# A helical minibinder against archaeal Rpo6

The starting design was a 91-residue minibinder that laid its second and fourth helices against a largely helical face of Rpo6, a subunit of the archaeal DNA-directed RNA polymerase.

Target sequence: MISQDNLGSEEKGFEIKIGPPWLTRFERAKIIGIRALQISLGAPVLVEVGSHETDAIRIAEKELESGLLPIIIVRWTPEGKIQEIPLKYLKLHPP

Starting design: SLEEIEREVKRVLERLKEEPSEEELEELRIRLFTLMARAIPEARKEGKDAKAVVEKFIREIEAMPDGEGIDEVRDELLKGAGEMIEILENA

This is the structural model for those sequences.
Amino acid sequence: MISQDNLGSEEKGFEIKIGPPWLTRFERAKIIGIRALQISLGAPVLVEVGSHETDAIRIAEKELESGLLPIIIVRWTPEGKIQEIPLKYLKLHPP
Amino acid sequence: SLEEIEREVKRVLERLKEEPSEEELEELRIRLFTLMARAIPEARKEGKDAKAVVEKFIREIEAMPDGEGIDEVRDELLKGAGEMIEILENA
């Protein structure tokens, strides 16, 4: 029943209906840019950083790769369909 | 610095007018979004209004000419810039 799904090992029941099963390059840039903005405005950092690391974009990159960001990706089609995809269901790197 | 970032934004926007390939469009929209994100902390460090800087970028993006793939890029960039404005307004 559910074992024939070709989407790999996702924790079941979540189907990606719009776009690829990985985080696109532009989605990645948006996450990093928005998170870096939040960090620069004083949001707590979720990962350990060096004593003089002040580049919010580098910090945001580390947070993304760590898997700690509780982010929902919103995708649309021109026909008006919308899907909200929690980041954890997307592979972080394209094949 | 903010001035350097704003100069690079204009260079990317000018390249978008020169009929970039599909691969170039992908690279340019990523770079443009990243530059907008970097501009905010630079503006704040220089004592300038970060919201006004983002609003200036929005006007420049809205003024982009039509072209193959450009409408989609414009829409995506405007949506992202709007999210930045909302964050700045609610910070």
């Amino acid at each position: 029943m559910i074992s024939q799904d070709n989407l790999g090992s996702e924790e079941k029941g979540f189907e990606i209906k719009i776009g690829p099963p990985w985080l696109t390059r532009f989605e990645r840039a948006k996450i990093i840019g928005i998170r870096a903005l939040q960090i620069s405005l004083g949001a707590p950092v979720l990962v350990e950083v060096g004593s003089h690391e002040t580049d919010a974009i580098r910090i945001a990159e580390k947070e993304l790769e760590s898997g700690l960001l509780p982010i929902i990706i919103v995708r649309w089609t021109p026909e008006g369909k919308i899907q909200e995809i929690p980041l954890k269901y997307l592979k972080l790197h394209p094949p | 610095s903010l001035e350097e970032i704003e100069r690079e934004v204009k260079r990317v926007l000018e390249r978008l007018k020169e009929e970039p390939s599909e691969e170039e469009l992908e690279e340019l929209r990523i770079r443009l979004f990243t530059l907008m994100a970097r501009a905010i902390p630079e503006a704040r460090k220089e004592g300038k209004d970060a919201k006004a800087v983002v609003e200036k970028f929005i006007r420049e993006i809205e003024a982009m000419p039509d072209g193959e793939g450009i409408d989609e890029v414009r829409d995506e960039l405007l949506k992202g810039a709007g999210e930045m404005i909302e964050i700045l307004e609610n910070a």

On binder helix 2, R29 and I30 met target F26, and F33 nestled among target F26, A29, K30 and I34. Further along, A37 faced target G33, R38 formed a salt bridge with target D55, and I40 and R44 reached target L37 and L41, respectively. From helix 4, E76 and L77 also touched target F26, K79 lay against target W76, and M84 and I87 covered target L37.

However plausible they seem, the structures and binding effects described here were computed, and none was measured. Each mutant was made from the working design, the best sequence up to that point, and compared with it. All replacements were in the binder, and residues of Rpo6 are labelled as the target's.

## The central phenylalanine and the charged flanks

The replacement F33H probably left the binder holding the target less tightly, according to the prediction. Phenylalanine on helix 2 had touched target F26, A29, K30 and I34, whereas the histidine mutant could not be placed reliably. A smaller, more polar ring presumably suited this mostly nonpolar hollow less well. F33 was kept.

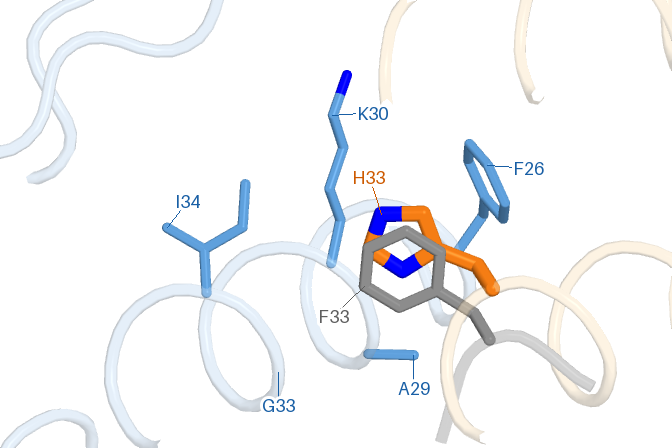
F33H beside target F26, A29, K30, G33 and I34, with the old side chain in gray, the new one in orange and target residues in blue. Here and below, any dashes link polar atoms that lie close in one sampled model; the text follows the consensus of the predictions, so the two can differ.

As for K79F, the binder ended up with about the same predicted affinity as before. The lysine on helix 4 had rested against target W76, while phenylalanine only grazed target K30. The tryptophan contact therefore seemed to contribute little, and the working design stayed unchanged.

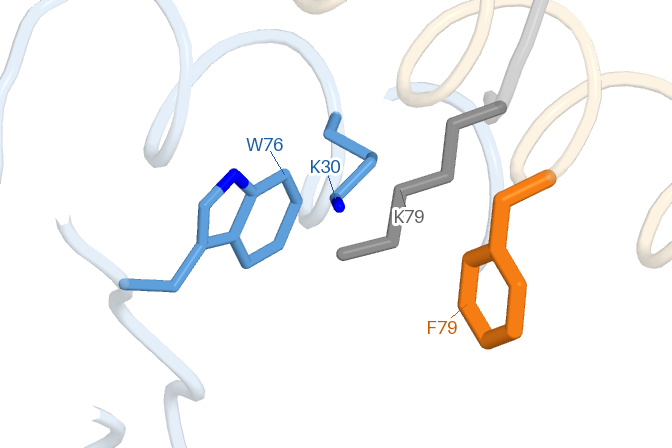
K79F with target K30 and W76.

As a variant of the working design, R38H was predicted to be about equally effective. Histidine kept this helix 2 position in contact with target I57 but gave up the salt bridge to D55, in a target loop. Ion pairs open to water often add little net stability, which may have been the case here. R38 remained.

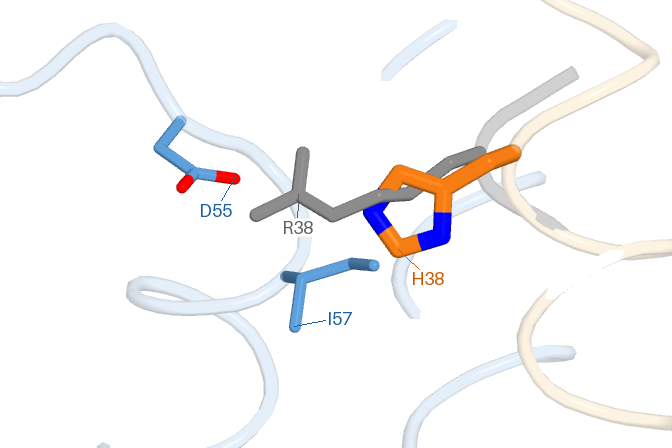
R38H with target D55 and I57.

## Helix 2, from target R25 to target L41

A37N probably tightened the binder's modelled hold on the target. Alanine had simply sat against target G33. Asparagine kept that contact and added a hydrogen bond to the backbone of target A29. Because glycine has no side chain, it plausibly left room for a partner larger than alanine. Nearby, M84 gained contact with target G33 and L88 with target L37, while F33 lost target I34 and I40 lost target L37. This mutant became the working design.

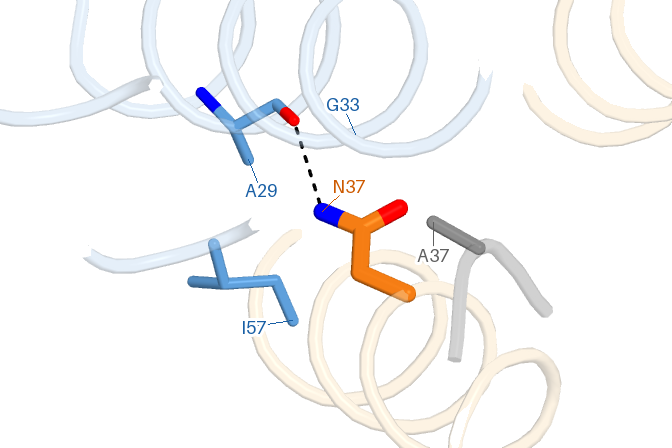
A37N with target A29, G33 and I57.

With E27D, the binder ended up binding worse in the prediction. Both acids formed a salt bridge with target R25, but aspartate is one methylene group shorter, and preserving the pair may have shifted the binder. The N37 hydrogen bond, the R38 salt bridge and the contact of M84 with target G33 all disappeared. Packing gained by F33, I40 and D75 apparently did not compensate, and E27 was retained.

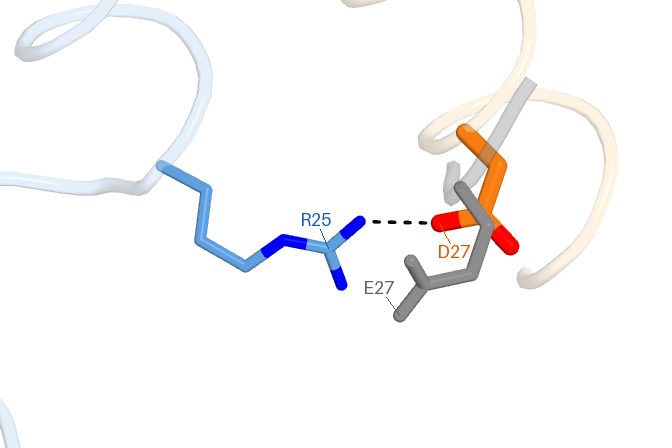
E27D with target R25.

The double mutant N37Y+R38H was computed to be a far weaker binder than the working design. It had no dependable bound arrangement to replace the hydrogen bond to target A29 and the salt bridge to target D55. Since R38H had been tolerated in the starting design, suspicion fell on tyrosine crowding the target helix at G33, although N37Y was not examined alone. Neither replacement was kept.

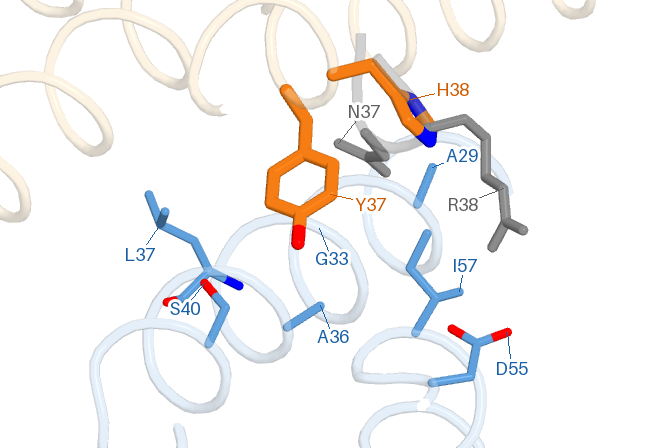
N37Y+R38H with target A29, G33, A36, L37, S40, D55 and I57.

E27W probably left the binder attached far less tightly, to judge from the prediction. Glutamate had paired with target R25, and with tryptophan the binder's position became uncertain. Lost charge and added bulk could both have contributed, so this mutant did not separate the two. It was set aside.

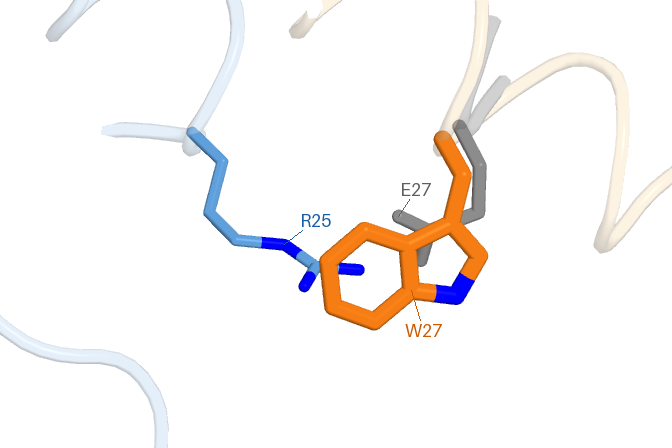
E27W with target R25.

As for R44L, predicted binding ended up far worse. In the working design, this arginine only brushed target S40 and L41, yet the leucine mutant yielded no trustworthy complex. Such slight contacts did not explain so large a loss. R44 stayed.

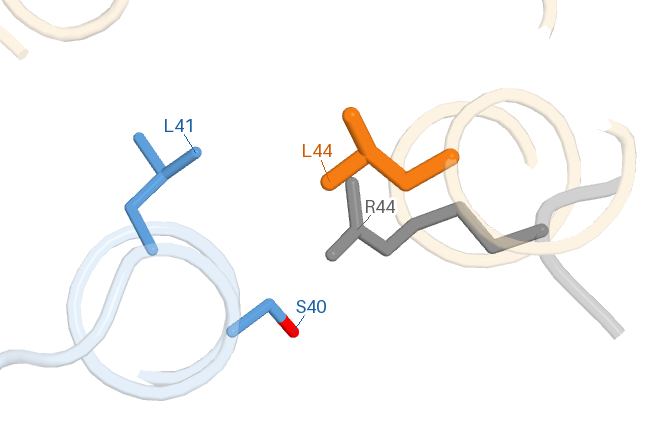
R44L with target S40 and L41.

As a variant of the working design, T34F was expected to be a much weaker binder. Threonine, next to F33, had made only glancing contact with target A29, and no clear binding geometry emerged with phenylalanine. A light contact need not mean spare room, and the rigid ring may have been too large to fit between the helices. T34 was kept.

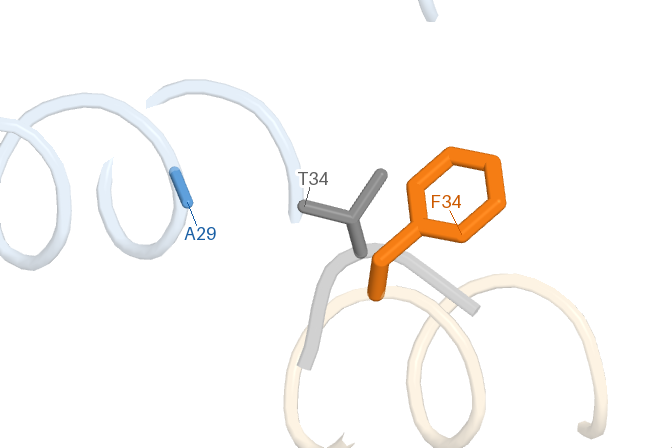
T34F with target A29.

## Helix 4 against target I34 and L37

M84G probably loosened the binder's computed grip a great deal. Methionine had spread over target G33, I34 and L37, but the glycine mutant found no convincing place on the target. Glycine removes the entire nonpolar side chain and also tends to destabilize helices, and either effect could have accounted for the loss. M84 remained.

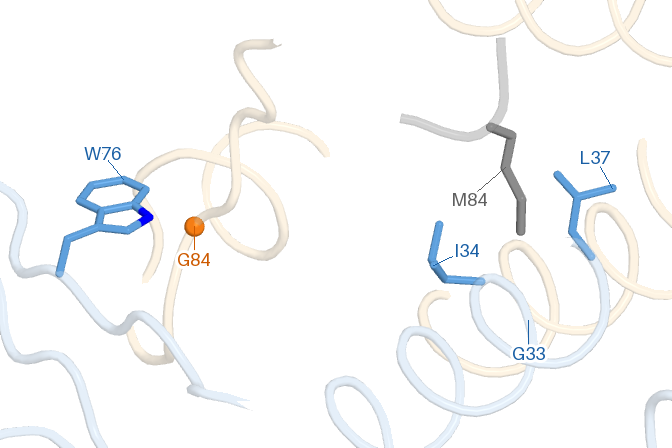
M84G, laid onto the earlier design's pose, with target G33, I34, L37 and W76.

With G80N, the binder likewise ended up binding far worse in the prediction. G80, one helical turn from M84, had been just within reach of target I34, and the mutant's contacts could not be assigned with confidence. The absence of a side chain may have been what let helix 4 approach closely. The glycine was retained.

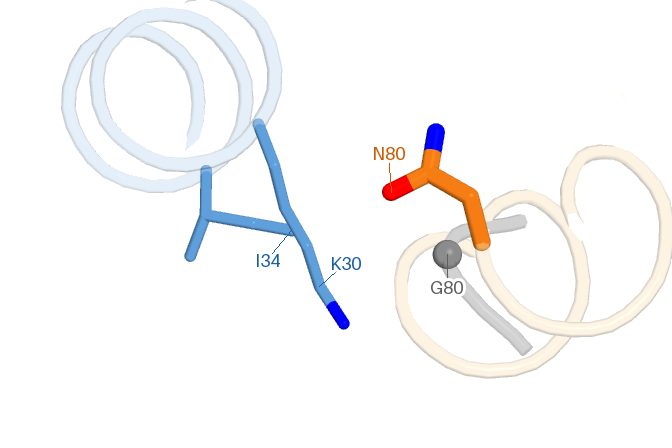
G80N with target K30 and I34.

Compared with the working design, I87E was a far weaker predicted binder. Isoleucine had lain against target I34 and L37, and glutamate left the complex poorly defined. A carboxylate pressed onto these hydrocarbon side chains would lose water without gaining a polar partner, a likely reason for the result. The replacement was dropped.

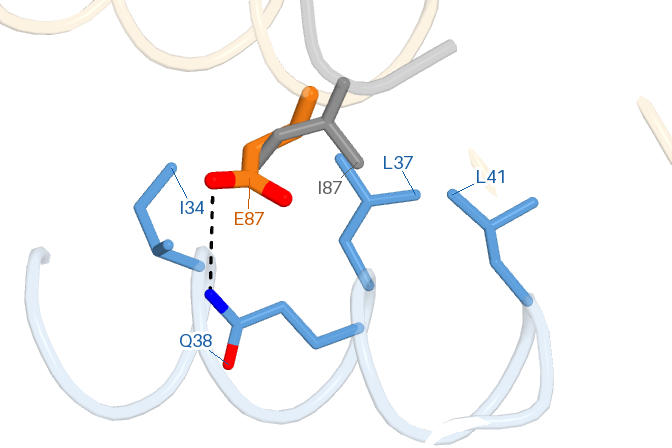
I87E with target I34, L37, Q38 and L41.

## Both helices around target G33 and L37

N37I+I87L probably left the binder holding the target more tightly, as modelled. I37 gave up the hydrogen bond to target A29 but touched target I34 and L37 as well as G33. L87 kept the contacts with target I34 and L37 and extended to target Q38. Broader nonpolar packing plausibly outweighed the lost bond, though this mutant alone could not divide the credit.

Elsewhere, E23 took over from E27 in the salt bridge with target R25. I30 gained target A29 and F33 regained target I34, while M84 withdrew from target G33 and I34. Both replacements entered the working design.

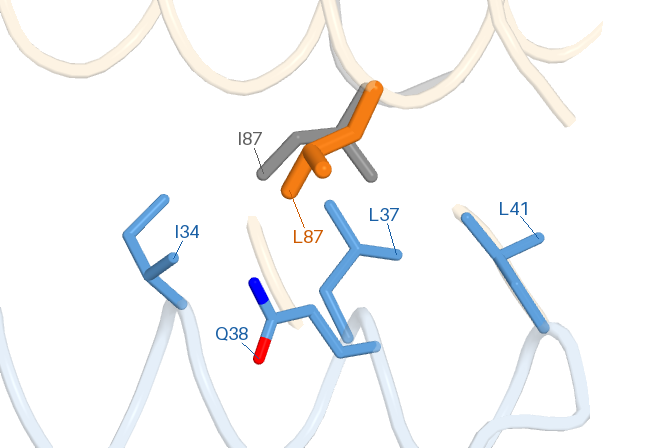
I87L with target I34, L37, Q38 and L41.

As for R29E+I37V, the binder ended up with far worse predicted binding. Valine, one carbon smaller than isoleucine, still met target G33 but no longer reached target I34 or L37. Glutamate at position 29 stayed against target F26, although the charge was reversed. The salt bridge with target R25 passed from E23 to E26, and R44 lost target L41. Thinner packing, altered charge or both may have been responsible, and neither replacement was adopted.

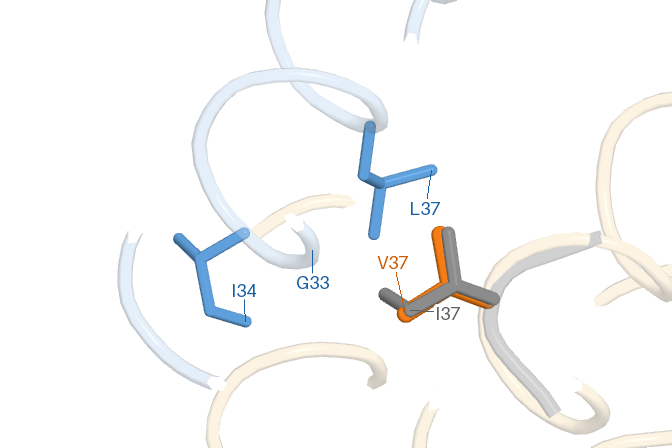
I37V with target G33, I34 and L37.

As a variant of the working design, M84F was computed to bind much more weakly. Methionine had still been touching target L37, whereas phenylalanine gave no reliable fit. Together with M84G, this suggested that the site needed a nonpolar side chain slim and flexible enough to adapt to its neighbours. M84 was again kept.

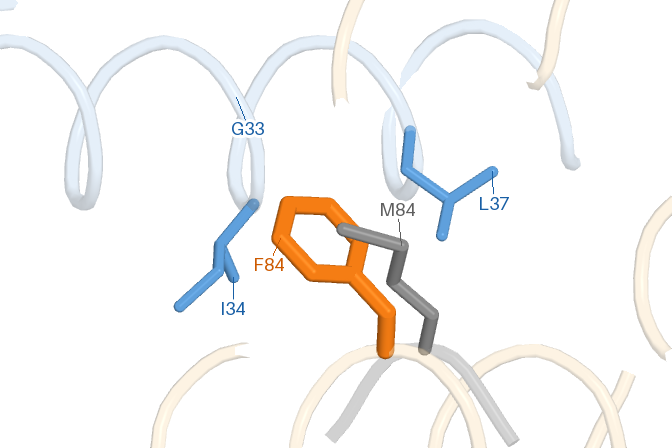
M84F with target G33, I34 and L37.

F33E+I40L probably left the binder with far lower predicted affinity. F33 had filled the hollow between target F26 and I34, and I40 had leaned on target L37, but the mutant had no well-defined binding mode. Placing a charge in that hollow was the likelier cause, in keeping with F33H, though a contribution from I40L could not be excluded. The working design was unchanged.

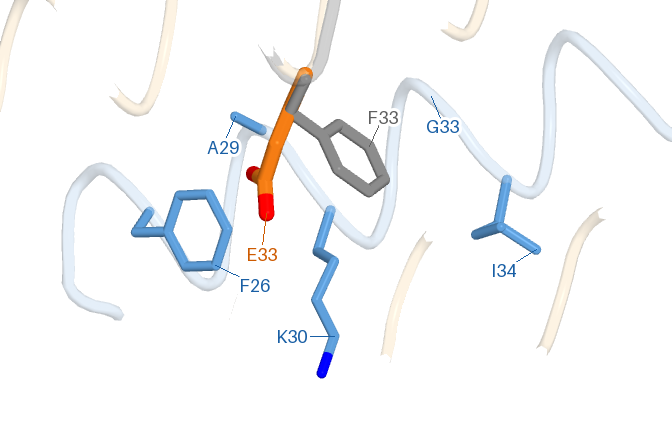
F33E, laid onto the earlier design's pose, with target F26, A29, K30, G33 and I34.

With the reversion L87I, the binder was expected to bind about as well as before. Isoleucine still covered target I34 and L37, while the contact with target Q38 disappeared, as did that of L88 with target L41. Either isomer thus seemed adequate, which pointed to I37 as the main source of the gain from N37I+I87L. L87 stayed in the working design.

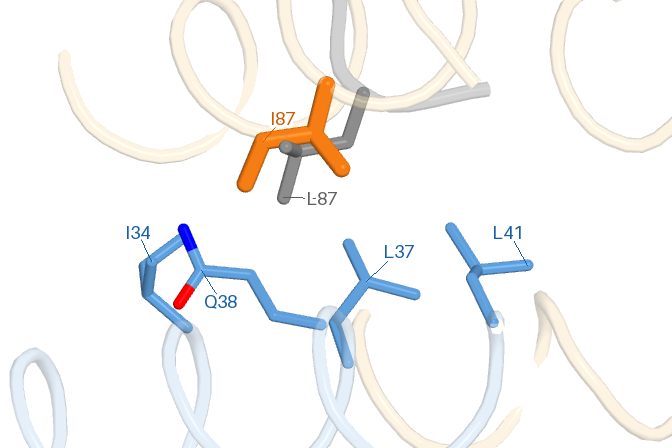
L87I with target I34, L37, Q38 and L41.

## Polar positions at the ends of the interface

The mutant E26A+R44S was a far weaker binder than the working design in the prediction. Binder E26 had lain along target R25 and hydrogen-bonded to the backbone of target F26, whereas alanine scarcely reached target R25. R44 had rested on target L41, whereas serine made no lasting contact. Shortening both side chains may have loosened helix 2 at both ends of its footprint, but their separate costs were unresolved. Both original residues were kept.

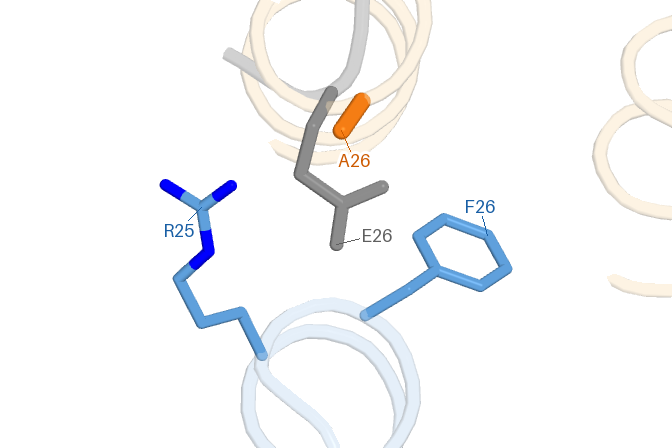
E26A with target R25 and F26.

E76S probably left the binder holding the target more tightly, according to the computation. Glutamate and serine at this helix 4 position both touched target F26, so the contacts did not explain the improvement. One possibility was that a small, neutral side chain was easier to accommodate beside the aromatic ring than a carboxylate. The replacement was carried forward.

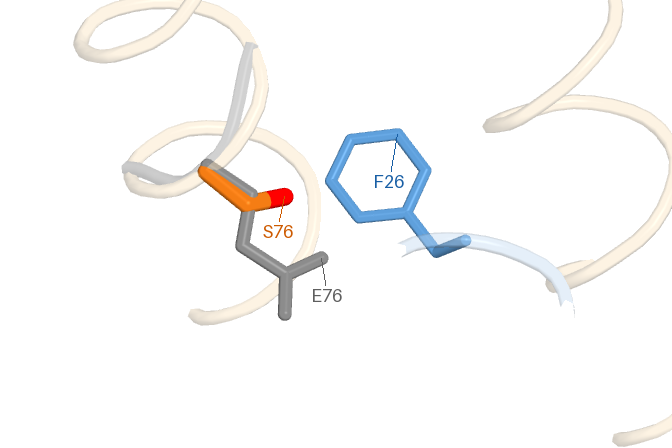
E76S with target F26.

## The whole interface

The best design overall was A37I+E76S+I87L, which was predicted to bind far better than the starting design and had a confidently modelled interface.

Final design: SLEEIEREVKRVLERLKEEPSEEELEELRIRLFTLMIRAIPEARKEGKDAKAVVEKFIREIEAMPDGEGIDEVRDSLLKGAGEMIELLENA

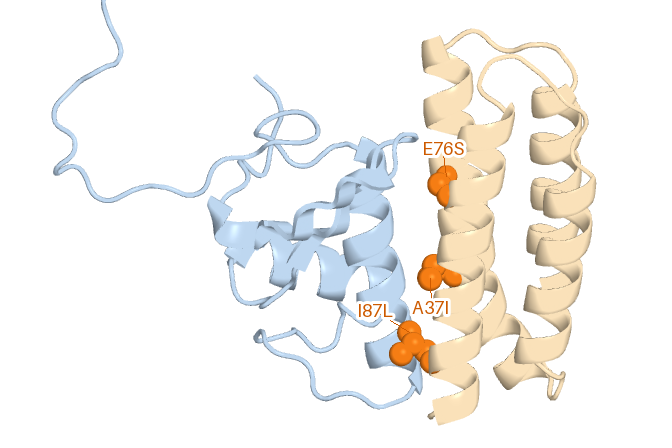
The final complex, with the target in pale blue, the binder in pale orange and the side chains that differ from the start as orange spheres.

The predictions favored a closely fitted nonpolar core over the target helix from F26 to L41. On binder helix 2, this meant phenylalanine at position 33 and isoleucine at 37, which reached across target G33 to target I34 and L37. On helix 4, it meant flexible methionine at 84 and either leucine or isoleucine at 87. Small residues were preferred alongside this core: threonine at 34, glycine at 80 and serine at 76.

At the edges, the predictions favored glutamates near target R25, with glutamate preferred to aspartate at binder position 27, and arginine at 44 near target L41. Positions 38 and 79 each tolerated the one alternative tried. The changes to avoid were polar or charged residues at 33 and 87, large rings at 27, 34, 84 and probably 37, asparagine at 80, leucine at 44, and loss of the side chain at 84.